# Design review: a minibinder for a DUF995 domain-containing protein from Pseudomonadota

Target sequence: MKLNVCAARWSFAVATLAVAFNTTAADKGWLKLRGTALTQAFTNQDFGDGVHFAYQFLERGDLRGTDMGRPTQGYWRVAGSELCWRWTKSRDPEACYEVRQQGASIRLFLDGQEVLTGKLTPLSPKPMEVTR

Starting binder: PSLKQRIAQRLFEKVLEELNTFAEEEFPEGIATEESLMDQFYALIEFMERRVEEYREELGNPALDEVIDAVQEKTRQTLTRQFKEMLEQIEENQ

Every structure and effect reported here rests on computational prediction, not measurement.

## 1. R76P

Carrying R76P, the binder is predicted to bind less well than the starting design, which remains the incumbent. Arg76, on binder helix 3, lies near the target's like-charged Arg77, but forms a salt bridge with its Glu82 and rests against its Cys96. The variant cannot be placed reliably on the target. Proline removes the charge pair and probably distorts the helix too.

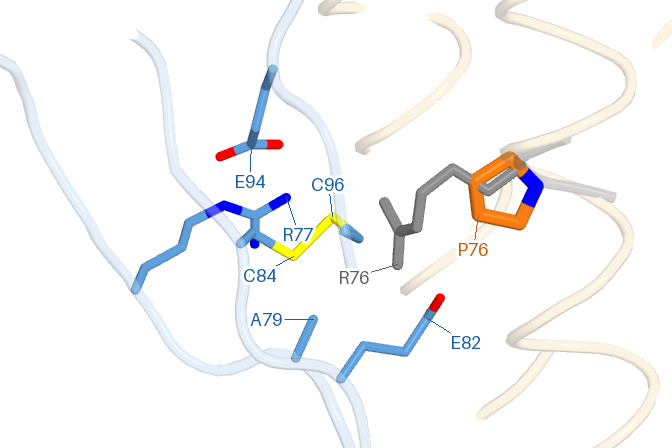
R76P overlaid on the incumbent's pose, with the old side chain gray, the new one orange, and target residues including Arg77, Glu82 and Cys96 blue. Throughout, dashed lines are the polar contacts of just the one model drawn; the text counts only contacts that most of the models share.

## 2. E13D

The predicted consequence of E13D is preserved binding. Glu13, on helix 1, touches target Val14, and the shorter aspartate touches both Val14 and Ala15. Side-chain length seems to matter little between these two acids, and the incumbent keeps Glu13.

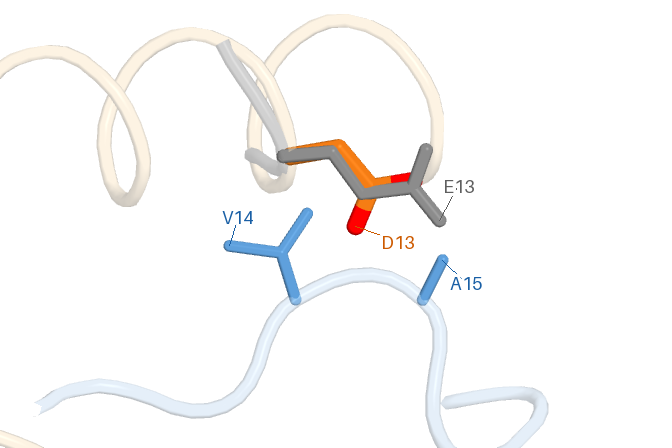
E13D beside target Val14 and Ala15.

## 3. P28Q

With P28Q, the binder is expected to bind the target less readily. Pro28 sits in a binder loop, where its backbone hydrogen-bonds to target Arg9; the glutamine variant yields no dependable complex. Glutamine could make the same backbone bond, so proline's value may lie in holding the loop in shape. Pro28 stays.

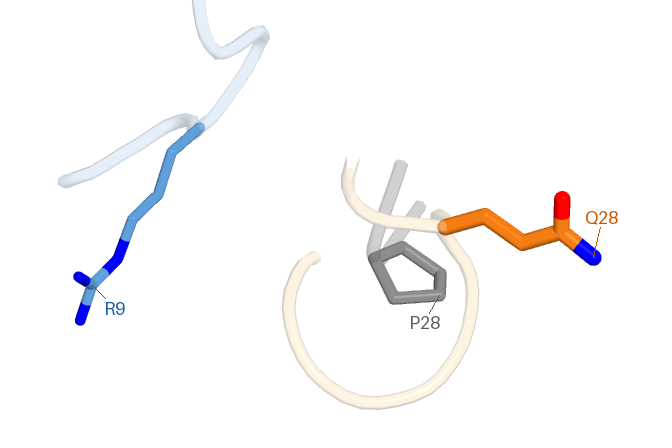
P28Q beside target Arg9.

## 4. L19F and D65P

Together, L19F and D65P produce looser modelled binding than the incumbent's. Leu19, on helix 1, lies against target Phe12, and Asp65, on helix 3, forms a salt bridge with target Arg34. The new contacts are uncertain. Phenylalanine could crowd its neighbour, while proline removes an acid and may strain the helix, but the effects cannot be separated. Neither change is kept.

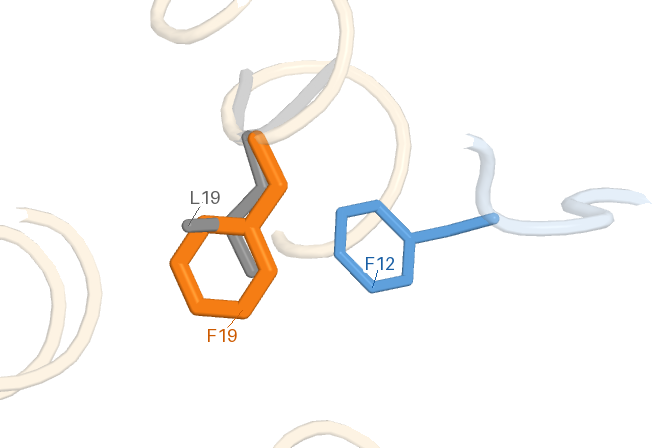
L19F superimposed on the incumbent's pose, next to target Phe12.

## 5. F41Y

Carrying F41Y, the binder improves on the incumbent in predicted binding. Phe41, on helix 2, contacts target Trp10 and Pro93, and tyrosine keeps both partners. Its hydroxyl may suit a partly exposed edge, though the contacts alone do not explain the gain. This design becomes the incumbent.

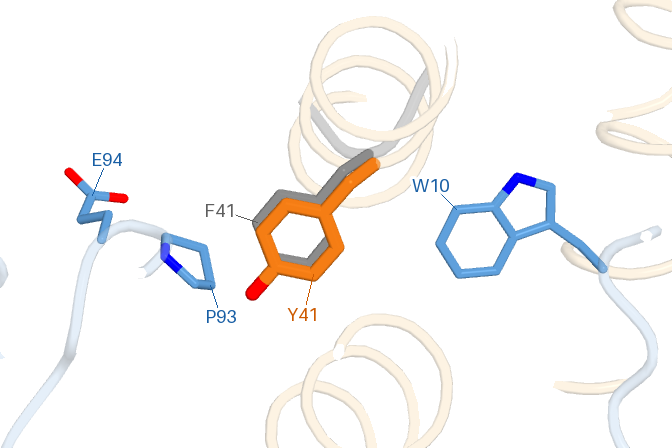
F41Y among target Trp10, Pro93 and Glu94.

## 6. Y42F

The computed consequence of Y42F is greatly weakened binding. Tyr42, on helix 2, leans on target Glu94 and hydrogen-bonds to its backbone. With phenylalanine, no convincing binding arrangement emerges. Since only the hydroxyl is removed, that hydrogen bond is the likely reason to retain Tyr42, as the incumbent does.

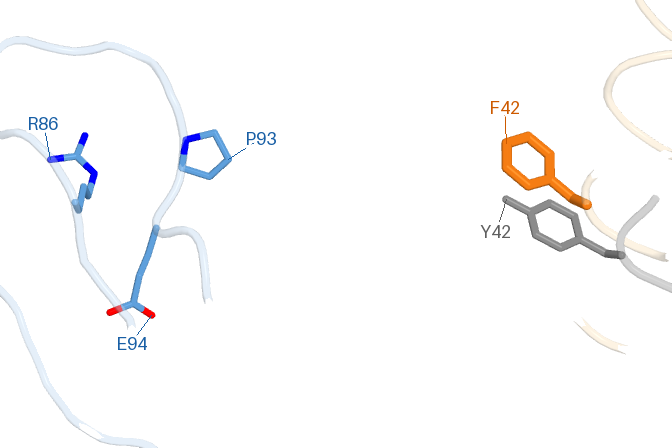
Y42F with target Arg86, Pro93 and Glu94.

## 7. Q9R

Given Q9R, the binder is predicted to bind about as before. Gln9, on helix 1, hydrogen-bonds to the backbone of target Val19 and touches Phe21, whereas arginine lies against target Leu17. Elsewhere, binder Phe12 gains target Thr16, and binder Ile31 loses its packing against target Ala8. These exchanges may roughly cancel, and the change is not carried forward.

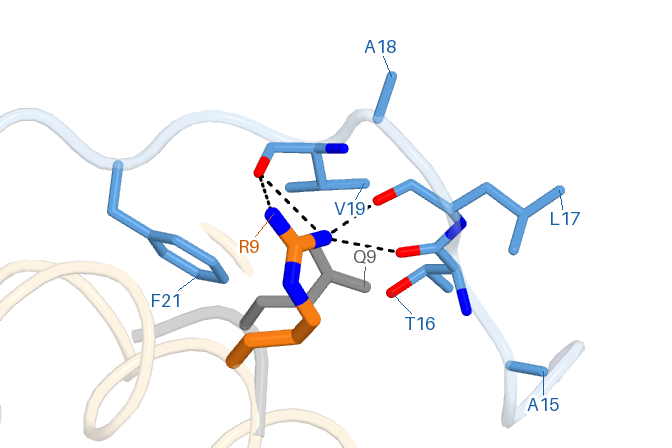
Q9R along the target stretch that includes Leu17, Val19 and Phe21.

## 8. D65K and L79I

Compared with the incumbent, D65K and L79I produce far looser predicted binding. On helix 3, Asp65 pairs with target Arg34 and Leu79 meets target Phe12; the variant's placement is unresolved. Lysine would put a positive charge beside arginine, and the β-branched isoleucine could alter packing. Repulsion is plausible, but this design does not isolate it. Both changes are dropped.

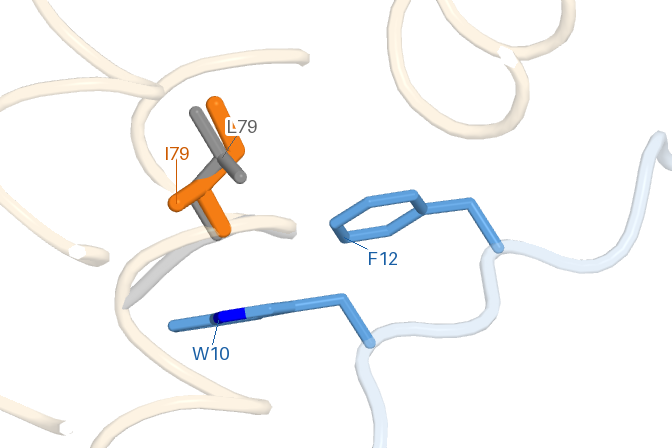
L79I laid onto the incumbent's pose, near target Trp10 and Phe12.

## 9. E66L

Carrying E66L, the binder is severely impaired in modelled binding. Glu66, on helix 3, touches target Thr23, and the leucine variant has no trustworthy fit. That modest contact does not explain so large a loss, although the position may favor a charged or polar side chain. The incumbent stands.

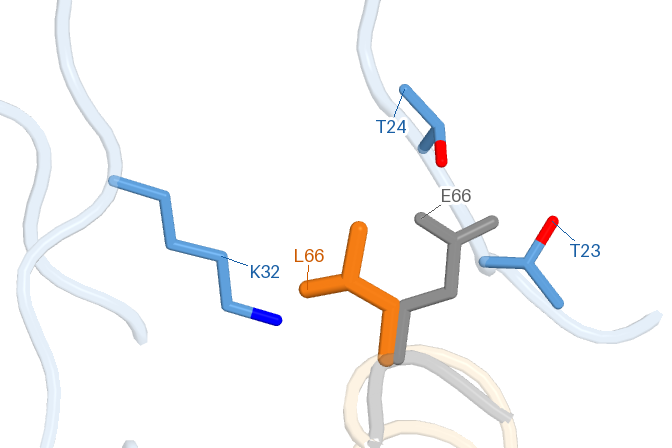
E66L overlaid on the incumbent's pose, with target Thr23, Thr24 and Lys32.

## 10. L44V

The expected consequence of L44V is essentially preserved binding. Leucine and valine both reach target Trp10 from helix 2, although binder Leu16 loses its packing against target Val14, as does binder Tyr42 against target Glu94. A smaller hydrophobic residue appears adequate but offers no clear advantage, so Leu44 stays.

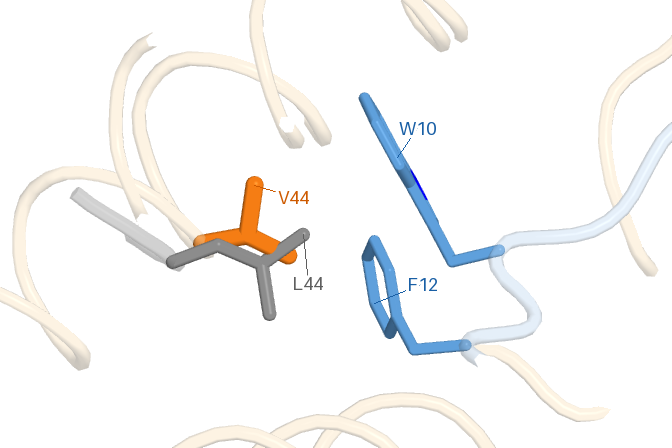
L44V beside target Trp10 and Phe12.

## 11. D69Q

With D69Q, the binder is predicted to bind much less readily. Asp69, on helix 3, forms a salt bridge with target Arg34 and a hydrogen bond with target Ser81. The variant cannot be positioned with confidence. Glutamine is neutral and longer, so it probably sacrifices both the charge pairing and the hydrogen-bond geometry. Asp69 is retained.

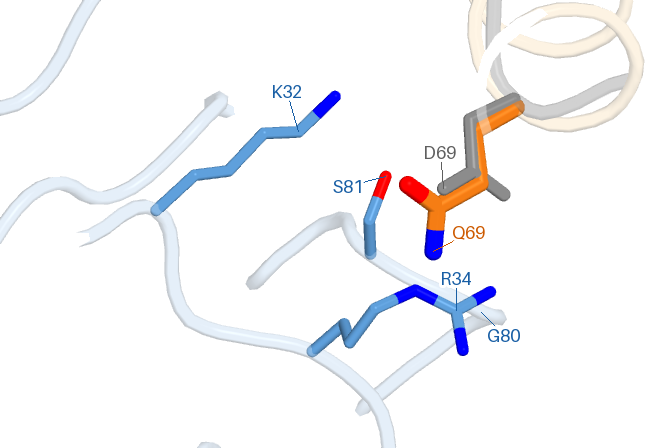
D69Q superimposed on the incumbent's pose, among target Lys32, Arg34, Gly80 and Ser81.

## 12. E73S

E73S produces tighter computed binding than the incumbent's. Glu73, on helix 3, forms a salt bridge with target Lys32, but also sits against the target's Glu82 and near its Glu98. Serine only grazes Glu82, and relief from this crowding of acids may outweigh the lost bridge.

Elsewhere, binder Leu79 gains target Trp10, binder Glu49 approaches the like-charged target Glu94, and binder Glu66 leaves target Thr23. E73S joins F41Y in the new incumbent.

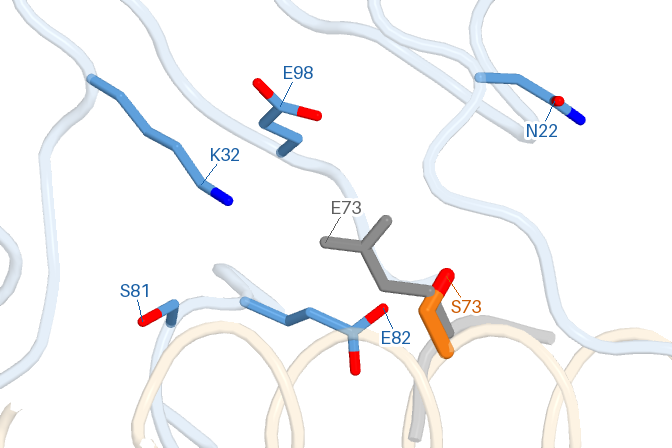
E73S with target residues including Lys32, Glu82 and Glu98.

## 13. R56E and M86F

Carrying R56E and M86F, the binder is improved in predicted binding. On helix 2, Arg56 only brushes target Gly80, whereas Glu56 forms a salt bridge with target Arg34. On helix 3, Phe86 keeps methionine's contacts with target Ala8, Arg9 and Trp10.

Binder Gln9 also shifts its hydrogen bond from the backbone of target Val19 to that of Ala15 and touches Thr16. Binder Phe12 gains target Ala15, binder Lys74 loses target Val19, and binder Glu49 is no longer near target Glu94. Better charge matching, aromatic packing or both could be responsible. The pair enters the incumbent together.

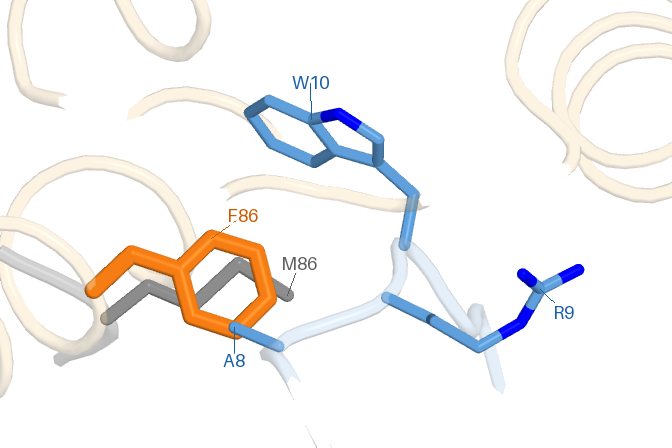
M86F against target Ala8, Arg9 and Trp10.

## 14. E66I and F83G

The modelled consequence of E66I with F83G is sharply weakened binding. In the incumbent's helix 3, Glu66 now touches target Phe21, and Phe83 rests on target Pro93. No reliable complex is obtained for the variant. Glycine removes a ring and tends to destabilize helices, while isoleucine resembles the earlier leucine at position 66. Either could account for the loss, and neither is kept.

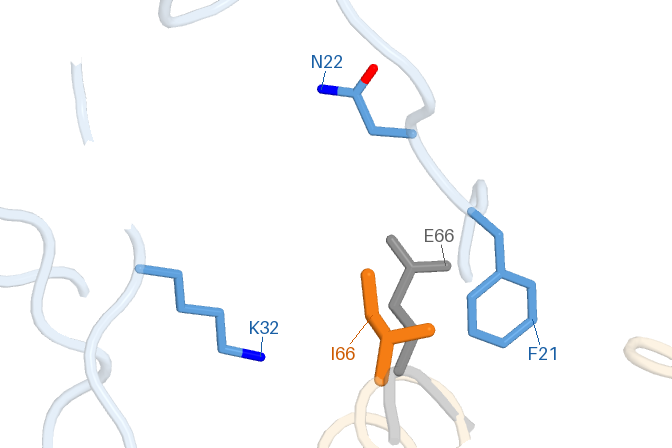
E66I laid onto the incumbent's pose, near target Phe21, Asn22 and Lys32.

## 15. L79I and E91D

Given L79I and E91D, both on helix 3, the binder is expected to bind much as before. Ile79 keeps target Phe12 but loses Trp10, and Asp91 preserves the salt bridge to target Arg91. Helix 1 also trades contacts along the target between Ala15 and Phe21. Tolerance of L79I here points toward D65K as the problem in design 8, though the backgrounds differ. The incumbent is unchanged.

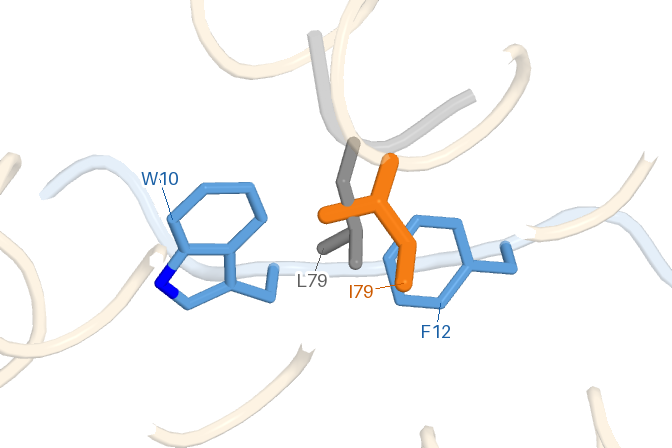
L79I beside target Trp10 and Phe12.

## 16. Q9F

Compared with the incumbent, Q9F produces looser predicted binding. Binder Gln9 hydrogen-bonds to the backbone of target Ala15 and Leu17 and touches Thr16; phenylalanine instead rests on target Val14. Among other shifts, binder Gln5 loses its hydrogen bond to target Val19. Since arginine is tolerated in design 7 without a backbone bond, the preference may be for a flexible polar side chain. Gln9 stays.

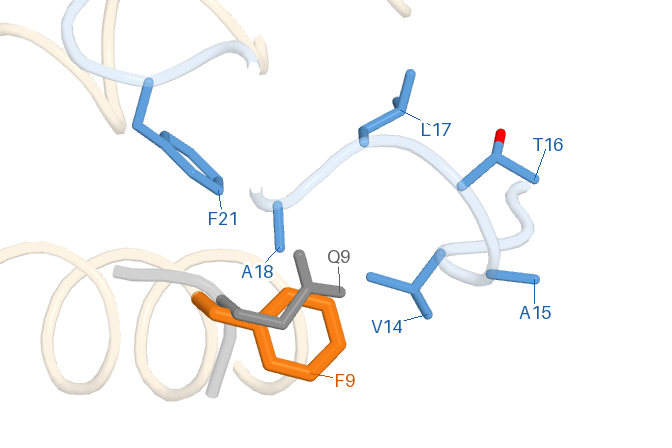
Q9F along target residues including Val14, Ala15, Thr16 and Leu17.

## What the target wants from a binder

Design 13 is the best overall. It carries F41Y, R56E, E73S and M86F, and its predicted binding is far better than the starting design's.

Final binder: PSLKQRIAQRLFEKVLEELNTFAEEEFPEGIATEESLMDQYYALIEFMERRVEEYEEELGNPALDEVIDAVQSKTRQTLTRQFKEFLEQIEENQ

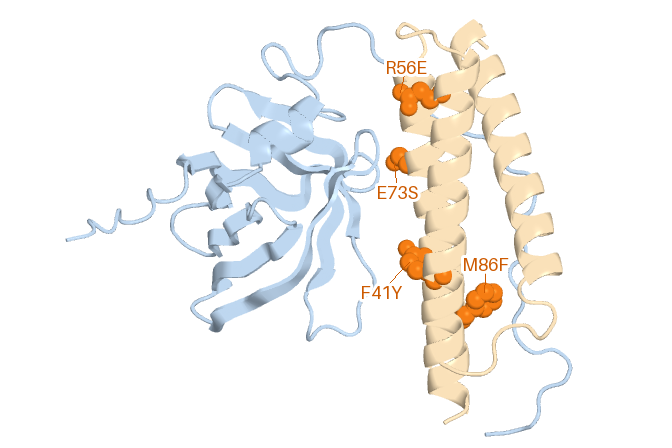
The whole final complex, with the target pale blue, the binder pale orange and side chains that differ from the start as orange spheres.

The predictions favor a largely hydrophobic surface around the target's Trp10 and Phe12. Binder Ile31, Leu37, Tyr41, Leu44 and Phe86 surround the tryptophan, Leu16 and Leu19 meet the phenylalanine, and Leu79 reaches both. The binder's aromatic residues at 41, 42 and 83 cover target Pro93. Tyrosine is preferred over phenylalanine at 41 and especially at 42, where it bonds to the target backbone.

They also favor matched charges: acids at binder positions 56, 65 and 69 around target Arg34, and binder Arg76 opposite target Glu82. Of those acids, only Asp69 is supported by a single change. Near the target's Glu82 and Glu98, a small neutral serine at binder position 73 fares better than glutamate.

Conservative changes at binder positions 13 and 44, and at 79 and 91 together, appear tolerated. The predictions argue against putting proline into helix 3, replacing the loop's Pro28, neutralizing Asp69, removing the Tyr42 hydroxyl, or placing hydrophobic side chains at binder positions 9 and 66.